Side-chain swaps in a minibinder against Hda

The starting design was a helical minibinder of 63 residues that lay with its second and third helices against the DnaA regulatory inactivator Hda from Rhodocyclales. All structures and binding changes described here were computed, not observed in experiments.

Target sequence: MKQLLLDIDCSAPAGFEHFVAGDNAALLAALHEAALAGSDPLYLWGPHGSGKSHLLAATAALAREAGRPSRRLPPAPSSGDADALPTPALLIVDDVDDLTAAQQIALFNAFNACRERRSTLIVAGSAPPRDLVLREDLRTRIGQALVFEIRPPDDDVRRGIIESLAQRRRIRLDGEVVGFVLRHGNRDMASLLSVFEALDRASLENKRPITLPLLRSLVQSGLDI

Starting binder sequence: MTYEEIKEFLKKAGDKSLLDYAEALEDVYEFFKGEGLSEKQERSLNSLKNQVVQVVKYEKRRQ

Structure prediction before any mutation:
């Protein structure tokens, strides 16, 4: 059981220890520096499901533990907390691809404001800066940030791991179940292990084959994939 | 760390789930190595192995 994960962060995503290193080592070091001490602006990009939002949440949590408040821009529609916070040490923009024209102007101004206030700005998007469909001035400012590509594990490697784990645990998975986990599951190690722990219990207790409806019911019962 | 060092620690620590993961990861590595490891596959396998290594290092420090 991953007691550390449950004890530390019941309300937020897992910390950096579950999205660690490899080709992403420079990115993780930059996020740590941004959270704990501050840095020049950062831009993270990668495909949907690459872990961008997880890394941003982990960075914000680390900053909060260090007494450095963060704020998301634009604020969530129902969030009153963003307006009540002091001037943030860390300003986070997820999904830059979806900003309206007015929000793009606000973000461009945020680059200047963060420099003046010694705040750190972290922006995430789906494409390298030159491919972003944004105002030219904003695209240029993003291109001048410290730019990192998030590289998730390759899908054929992930499929191999799922199949090897199933074989080792003597669990039969049909192609629909494997496909579902690949498309909709989190790409981190802890989530995958939790899925297989739940499948072990379901295989023994229910004596039913592991089917897509069964997996969906486990997710509805609280299995985090 | 090598896979053997990782597996030895996890066996001693009694972490069966992470041990199974490390063994699955090694199996996949050996399979793709035998077929001709692509650059994407190598990066993926190294990244996942390093995730396991960081958990092992974290657990060692707590002991």
């Amino acid at each position: 059981m991953k007691q550390l994960l449950l004890d530390i962060d019941c309300s937020a995503p897992a910390g950096f220890e579950h999205f660690v290193a490899g080709d992403n080592a420079a990115l993780l070091a930059a996020l740590h520096e941004a959270a704990l001490a501050g840095s020049d602006p950062l831009y993270l990009w990668g495909p949907h499901g690459s872990g961008k939002s997880h890394l941003l949440a982990a960075t914000a949590a680390l900053a909060r533990e260090a007494g450095r408040p963060s704020r998301r821009l634009p604020p969530a529609p129902s969030s009153g907390d963003a307006d009540a916070l002091p001037t943030p040490a860390l300003l986070i923009v997820d999904d830059v691809d979806d900003l309206t024209a007015a929000q793009q102007i606000a973000l461009f101004n945020a680059f200047n404001a963060c420099r003046e206030r010694r705040s750190t700005l972290i922006v995430a998007g789906s494409a390298p800066p030159r491919d972003l469909v944004l105002r030219e001035d904003l695209r240029t400012r993003i291109g001048q940030a410290l730019v990192f590509e998030i590289r998730p594990p390759d899908d054929d490697v992930r499929r191999g791991i799922i199949e090897s784990l199933a074989q080792r645990r003597r669990i039969r998975l049909d192609g629909e179940v494997v496909g579902f986990v690949l498309r909709h599951g989190n790409r981190d190690m802890a989530s995958l292990l939790s899925v297989f722990e739940a499948l072990d219990r379901a295989s023994l207790e229910n004596k039913r084959p592991i089917t897509l409806p069964l997996l969906r019911s486990l997710v509805q019962s609280g299995l985090d994939i | 760390m090598t896979y053997e060092e990782i597996k030895e620690f996890l066996k001693k620590a009694g972490d069966k789930s992470l041990l199974d993961y490390a063994e699955a990861l090694e199996d996949v590595y050996e399979f793709f190595k035998g077929e001709g490891l692509s650059e994407k596959q190598e990066r993926s396998l190294n990244s996942l192995k390093n995730q396991v290594v960081q958990v092992v290092k974290y657990e060692k420090r707590r002991q």

The binder's Leu18, Tyr21, Ala24, Leu25 and Val28 covered a largely nonpolar target surface that included Val157, Ile161, Leu165, Met189 and Leu193. Alongside, binder Asp20 formed a salt bridge with target Arg169, as did binder Glu23 and Asp27 with target Arg168. On the third helix, binder Gln41, Ser44, Leu45 and Leu48 met the target between Pro153 and Val157. Each new design was compared with the best so far, called the working design.

With Leu25Lys, binding was predicted to be far poorer. Binder Leu25 had rested against target Ile161, whereas the variant could not be placed reliably on the target. The likely cause was the cost of burying a charge in a nonpolar patch, and the starting design was retained.

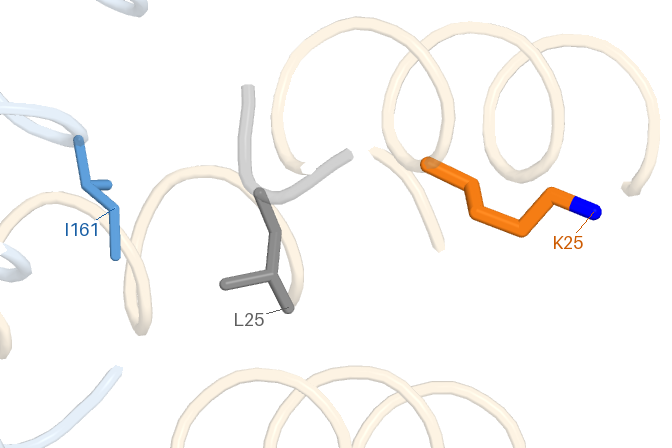
Leu25Lys beside target Ile161, with the old side chain in gray, the new one in orange and the target in blue. Here and below, any dashes link polar atoms that lie close in one sampled model; a bond that most other predictions lack is treated as absent in the text.

The computed call for Leu18Gln with Ala24Arg was a large loss of binding. Binder Leu18 had touched target Met189, and binder Ala24 had sat against target Ser164 and Leu165. No dependable complex emerged, and both swaps were discarded. Lost nonpolar contact, crowding or repulsion from nearby target arginines could each have contributed.

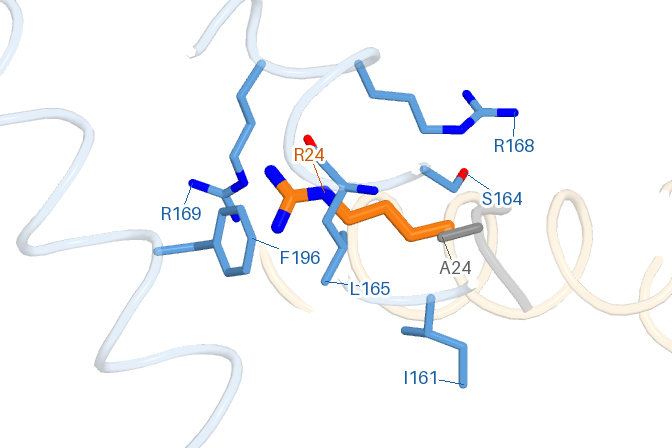
Ala24Arg among target Ser164, Leu165, Arg168 and Arg169.

Engineering in Lys49Tyr, Gln54Leu and Tyr58Ile gave the target a partner predicted to be tighter. None of the old side chains had made a lasting target contact. In a shifted pose, binder Tyr49 met target Phe16 and Val20, binder Leu54 met target Leu28 and Ala58, and binder Ile58 met target Ala58, Ala61 and Leu62. Binder Tyr3 and Glu26 also reached target Phe16. Together the swaps appeared to recruit a second nonpolar surface, and all three entered the working design.

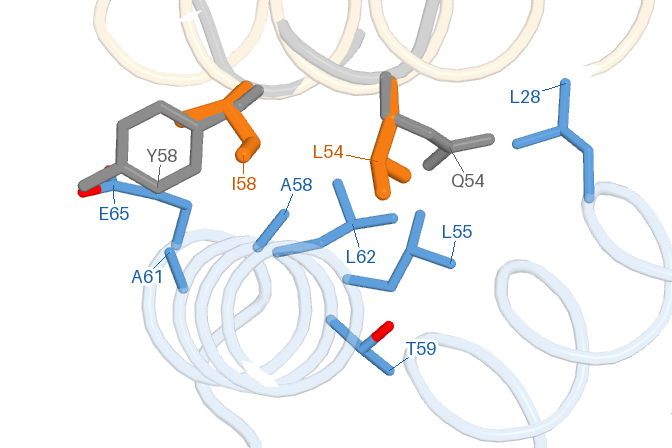
Gln54Leu and Tyr58Ile with target Leu28, Ala58, Ala61 and Leu62.

For Lys57Arg, the modelled verdict was stabilizing for binding. Both side chains lay against target His32 and hydrogen-bonded to it, so the contacts did not explain the gain. The arginine was carried forward.

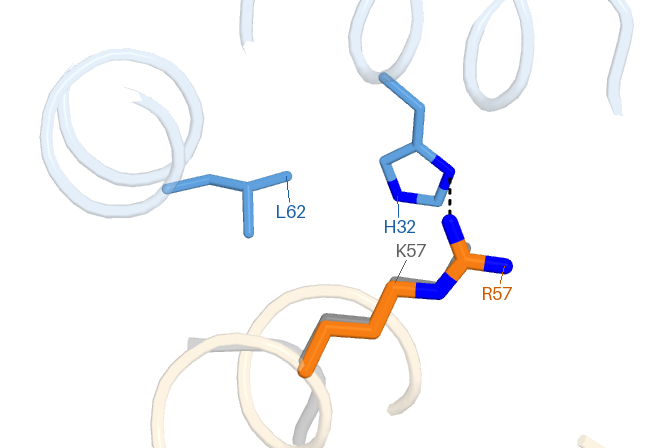
Lys57Arg near target His32 and Leu62.

The design with Phe32Lys, Asn46Asp and Tyr49His was dropped, being predicted to bind far worse. Binder residue 32 now only grazed target Asp156, residue 46 lost its hydrogen bond to target Asn24, and residue 49 left target Phe16 and Val20. The binder also moved. Loss of aromatic packing was a plausible cause, although the three effects could not be separated.

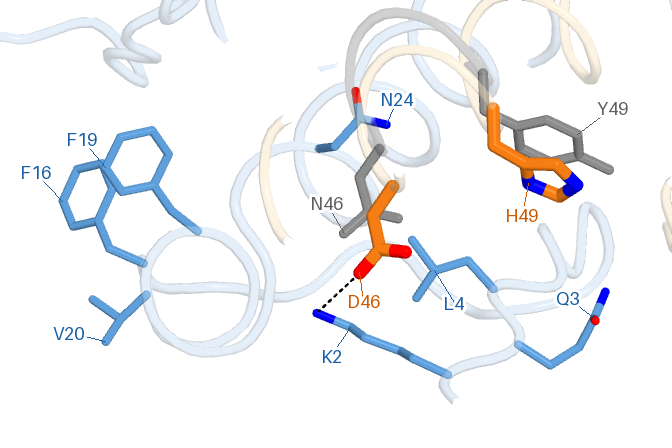
Asn46Asp and Tyr49His with target Phe16, Phe19, Val20 and Asn24.

Following Tyr21Glu, Tyr29His and Arg57Gln, predicted binding was greatly reduced. Binder Tyr21 had covered target Ile161, Met189 and Leu193, binder Tyr29 had covered target Gly15, Phe16 and Phe19, and binder Arg57 had engaged target His32. The variant had no well-defined position and was set aside. A carboxylate facing nonpolar residues may have been costly, but that swap was not tested alone.

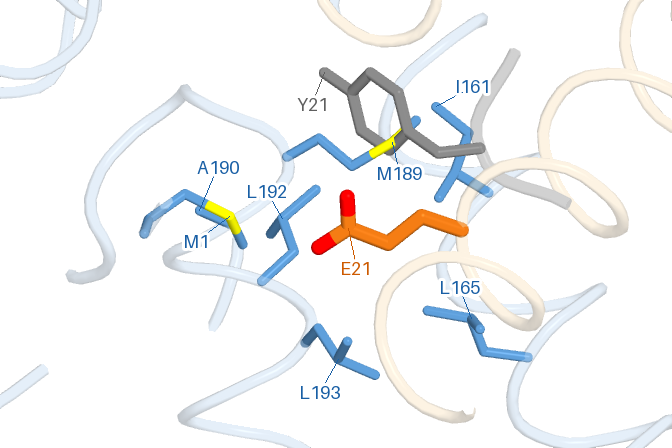
Tyr21Glu among target Ile161, Leu165, Met189 and Leu193.

With Asn50Leu and Val55Gln, binding was expected to be better. Binder Asn50 had touched target Leu28, while leucine also reached target Asn24 and Leu27. Binder residue 55 stayed against target Met189. Elsewhere, binder Gln51 gained contact with target Asp188, and binder Asp20 lost its salt bridge. Fuller packing against the target's leucines seemed the simplest explanation, though neither swap was isolated. Both joined the working design.

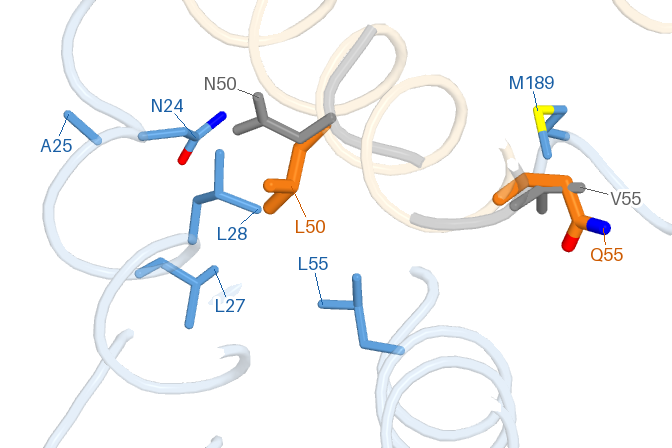
Asn50Leu and Val55Gln with target Asn24, Leu27, Leu28 and Met189.

The binding prediction for Leu45Met with Leu48Asn was a large loss. Binder Leu45 had bridged target Phe19 and Val157, and binder Leu48 had leaned on target Pro153. In the altered pose, the methionine found no consistent partner and the asparagine only brushed target Ile8. The leucines, which probably helped to seat the third helix, were kept.

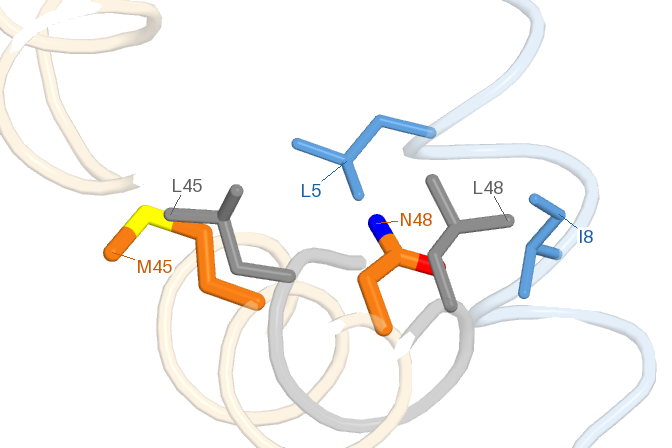
Leu45Met and Leu48Asn with target Leu5 and Ile8.

Introducing Val52Met left the binder an essentially unchanged partner in the prediction. Valine had packed against target Met189, which methionine scarcely reached. Target Arg169 meanwhile traded a hydrogen bond with binder Ser17 for a salt bridge with binder Asp20, and came near the like charge of binder Lys16. These changes may have offset one another, and valine stayed.

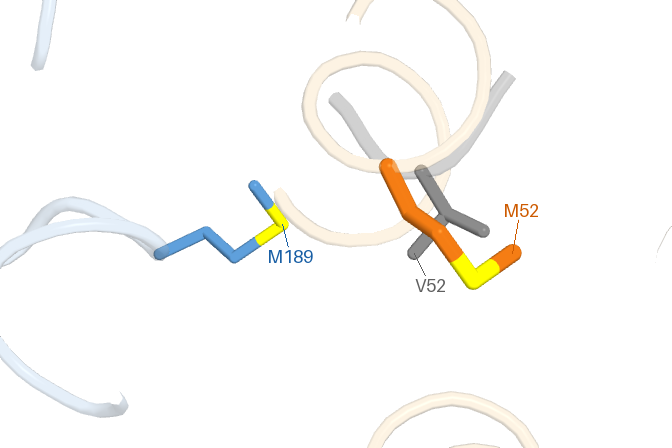
Val52Met beside target Met189.

For Glu26Phe with Gln51Ile, the computed verdict was destabilizing for binding. Binder residue 26 touched target Phe16 either way. Binder Ile51 kept contact with target Met189 and exchanged target Asp188 for His54, but lacked glutamine's hydrogen bond to the Met189 backbone. That loss may have outweighed any added nonpolar contact. Neither swap was adopted.

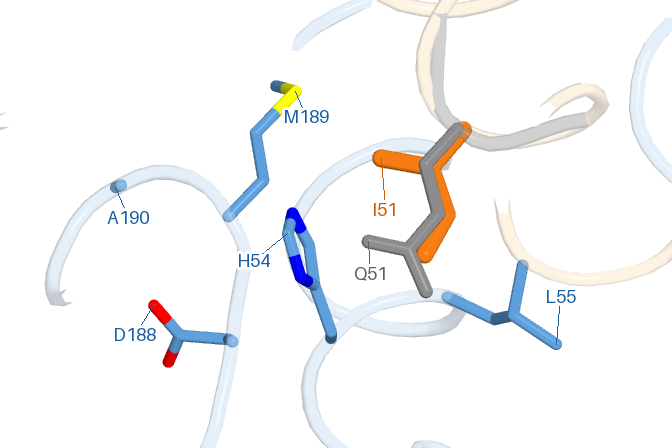
Gln51Ile with target His54, Asp188 and Met189.

The Tyr49Lys and Leu50Phe design was rejected, with far worse modelled binding. Binder Lys49 gave up the tyrosine's hold on target Phe16 and Val20, and binder Tyr3 also came away from target Phe16 and Glu17. Binder Phe50 still met target Leu27 and Leu28, exchanging target Asn24 for Leu55. This pointed toward the missing tyrosine, without excluding a cost from the bulkier phenylalanine.

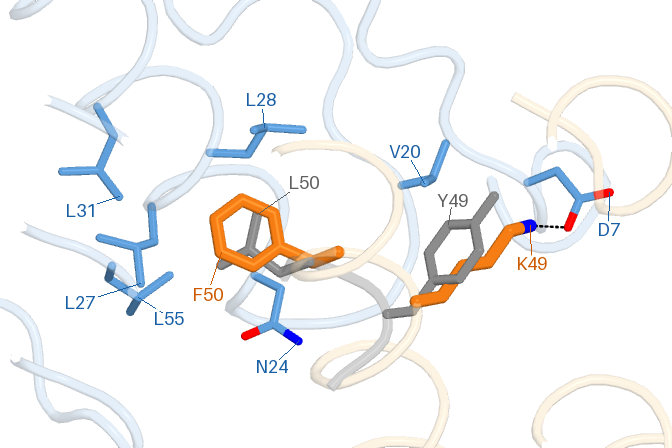
Tyr49Lys and Leu50Phe with target Val20, Leu27, Leu28 and Leu55.

After Ala24Leu, Leu37Phe and Ile58Arg, computed binding fell sharply. Binder Ala24 had fitted against target Ile161 and Leu165, the binder's loop residue Leu37 against target Phe19, and binder Ile58 against target Ala58, Ala61 and Leu62. No trustworthy arrangement was found for the variant, perhaps because of added bulk or a charge on a nonpolar patch. The working design stood.

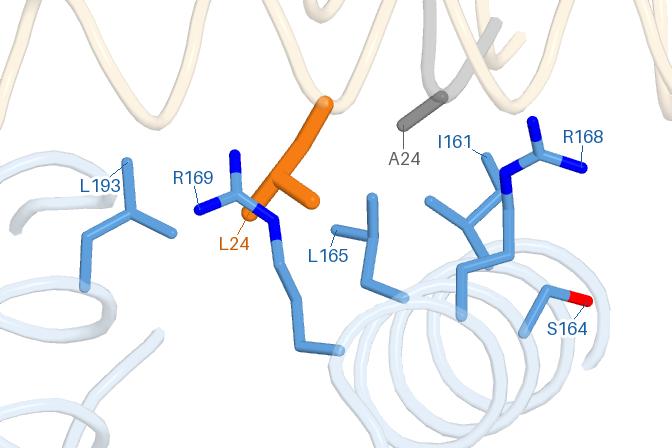
Ala24Leu among target Ile161, Ser164, Leu165 and Arg168.

With Leu50Asp, binding was predicted to be far poorer. Of the leucine's target partners, Asn24, Leu27 and Leu28, aspartate kept only Leu28. A short, charged side chain presumably shed water at a cost that this nonpolar surface could not repay, and leucine was retained.

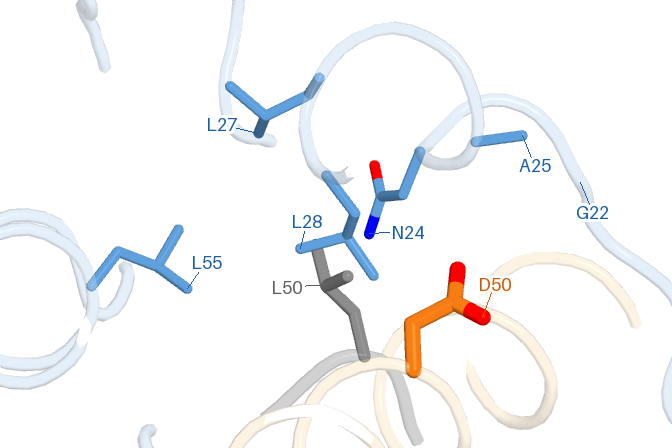
Leu50Asp near target Asn24, Leu27 and Leu28.

The modelled call for Ser44His was a loss of binding. Histidine preserved serine's contacts with target Pro153 and Val157 and a hydrogen bond to the backbone of target Asp154, and added packing against target Asp154 and Arg158. However, binder Ala24 parted from target Ile161, and binder Leu25 from target Phe16. The larger ring may have disturbed the seating of the second helix. Serine remained.

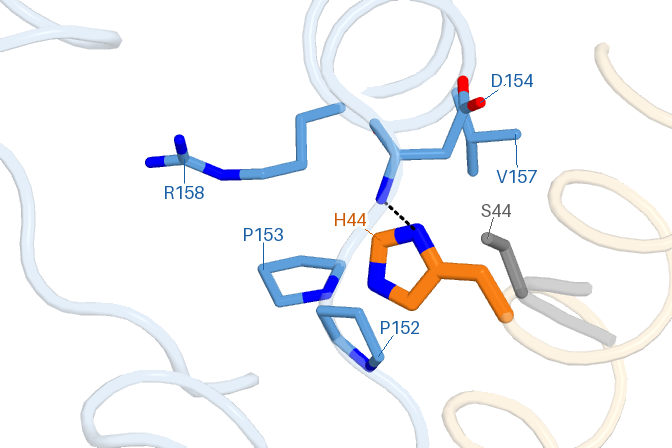
Ser44His with target Pro153, Asp154, Val157 and Arg158.

Building in Asn46Leu and Gln55Phe gave a partner expected to be much looser. Binder Asn46 had touched target Phe19 and hydrogen-bonded with target Asp23 and Asn24, while binder Gln55 had lain against target Met189. The variant's placement was uncertain, and it was not kept. Leucine's inability to form side-chain hydrogen bonds, or phenylalanine's bulk, could have been responsible.

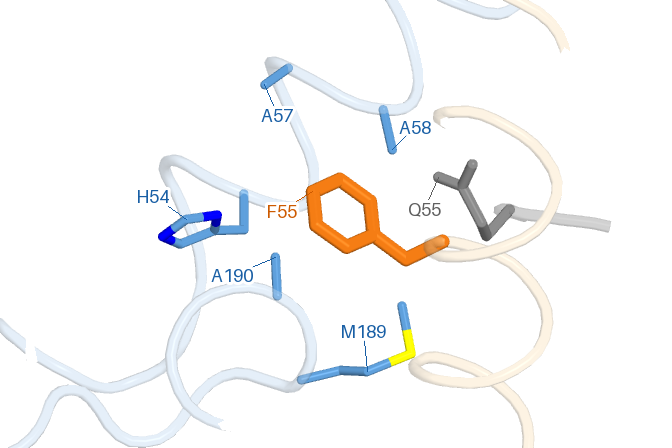
Gln55Phe near target His54, Ala58 and Met189.

For Glu30Tyr with Arg57Pro, the predicted verdict was strongly destabilizing for binding. Binder Tyr30 packed against target Phe16 and hydrogen-bonded to its backbone, where glutamate had hardly reached. Binder Pro57, however, lost arginine's contacts with target Leu28 and His32 and merely skimmed target Glu65. Proline lacks a backbone amide hydrogen and probably distorted the third helix. Both swaps were left out.

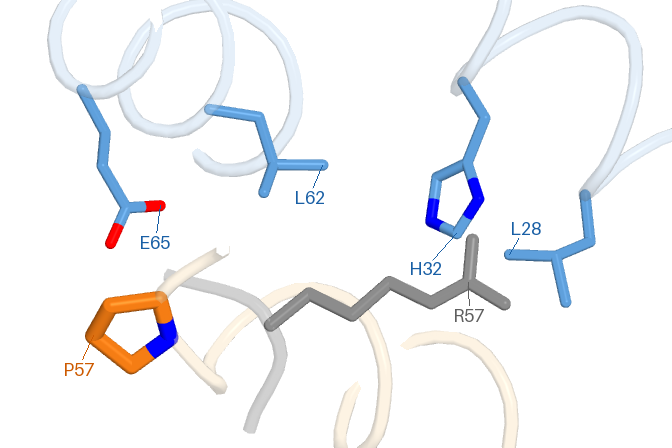
Arg57Pro with target Leu28, His32, Leu62 and Glu65.

The design with Ala24Glu, Asp27Ser and Tyr49His was dropped, as it was computed to bind far worse. Binder Glu24 gained a salt bridge to target Arg168 but left target Ile161. Binder Ser27 offered Arg168 a hydrogen bond in place of a salt bridge and no longer bonded to target Ser164. Binder His49 kept target Phe16 but exchanged target Val20 for Phe19. The new charge pair apparently could not offset the other changes.

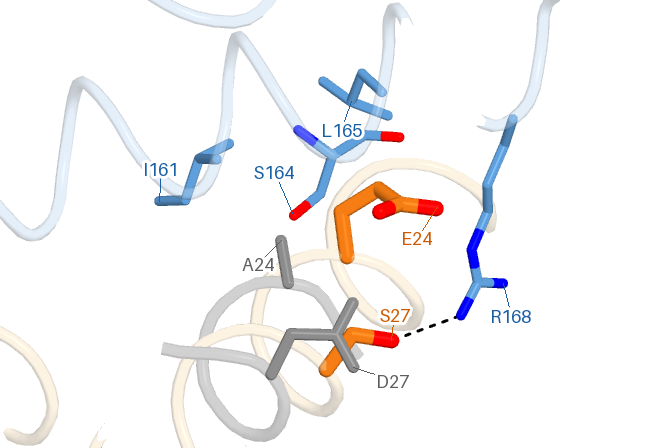
Ala24Glu and Asp27Ser with target Ile161, Ser164, Leu165 and Arg168.

The best design overall carried Lys49Tyr, Asn50Leu, Gln54Leu, Val55Gln, Lys57Arg and Tyr58Ile. It was predicted to bind far better than the starting design, and its interface was modelled with confidence.

Final binder sequence: MTYEEIKEFLKKAGDKSLLDYAEALEDVYEFFKGEGLSEKQERSLNSLYLQVVLQVRIEKRRQ

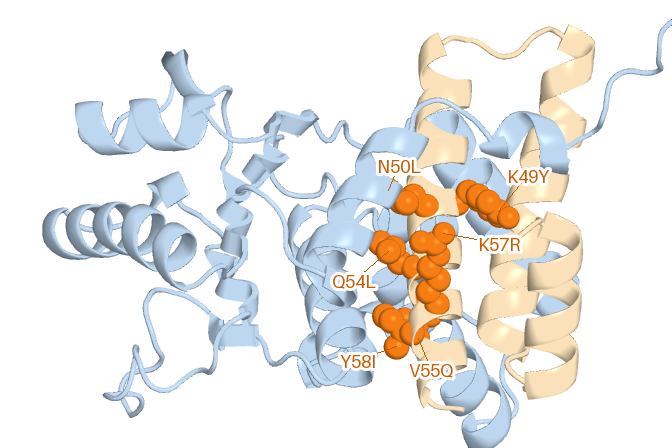
The whole final complex, with the target in pale blue, the binder in pale orange and side chains that differ from the start as orange spheres.

The predictions favored a binder that covered two nonpolar regions of Hda. Binder Tyr21, a small Ala24, Leu25 and Val28 served the region around target Ile161, with binder Leu45 and Leu48 extending the cover toward target Pro153. An aromatic Tyr49 and aliphatic Leu50, Leu54 and Ile58 on the binder served the region from target Phe16 through Leu28 to Leu62. Around these, the favored binder had acidic residues facing target Arg168, a compact Ser44, hydrogen-bonding Asn46 and Gln51, and Arg57 against target His32.

Single swaps argued most directly against lysine at binder position 25, aspartate at 50 and histidine at 44, suggesting that charge should stay off the nonpolar patches and that position 44 should stay small. Less certainly, because the swaps came in groups, the predictions also disfavored enlarging binder Ala24, replacing Tyr49 with lysine or histidine, removing the amides at 46 and 51, and placing proline in the third helix.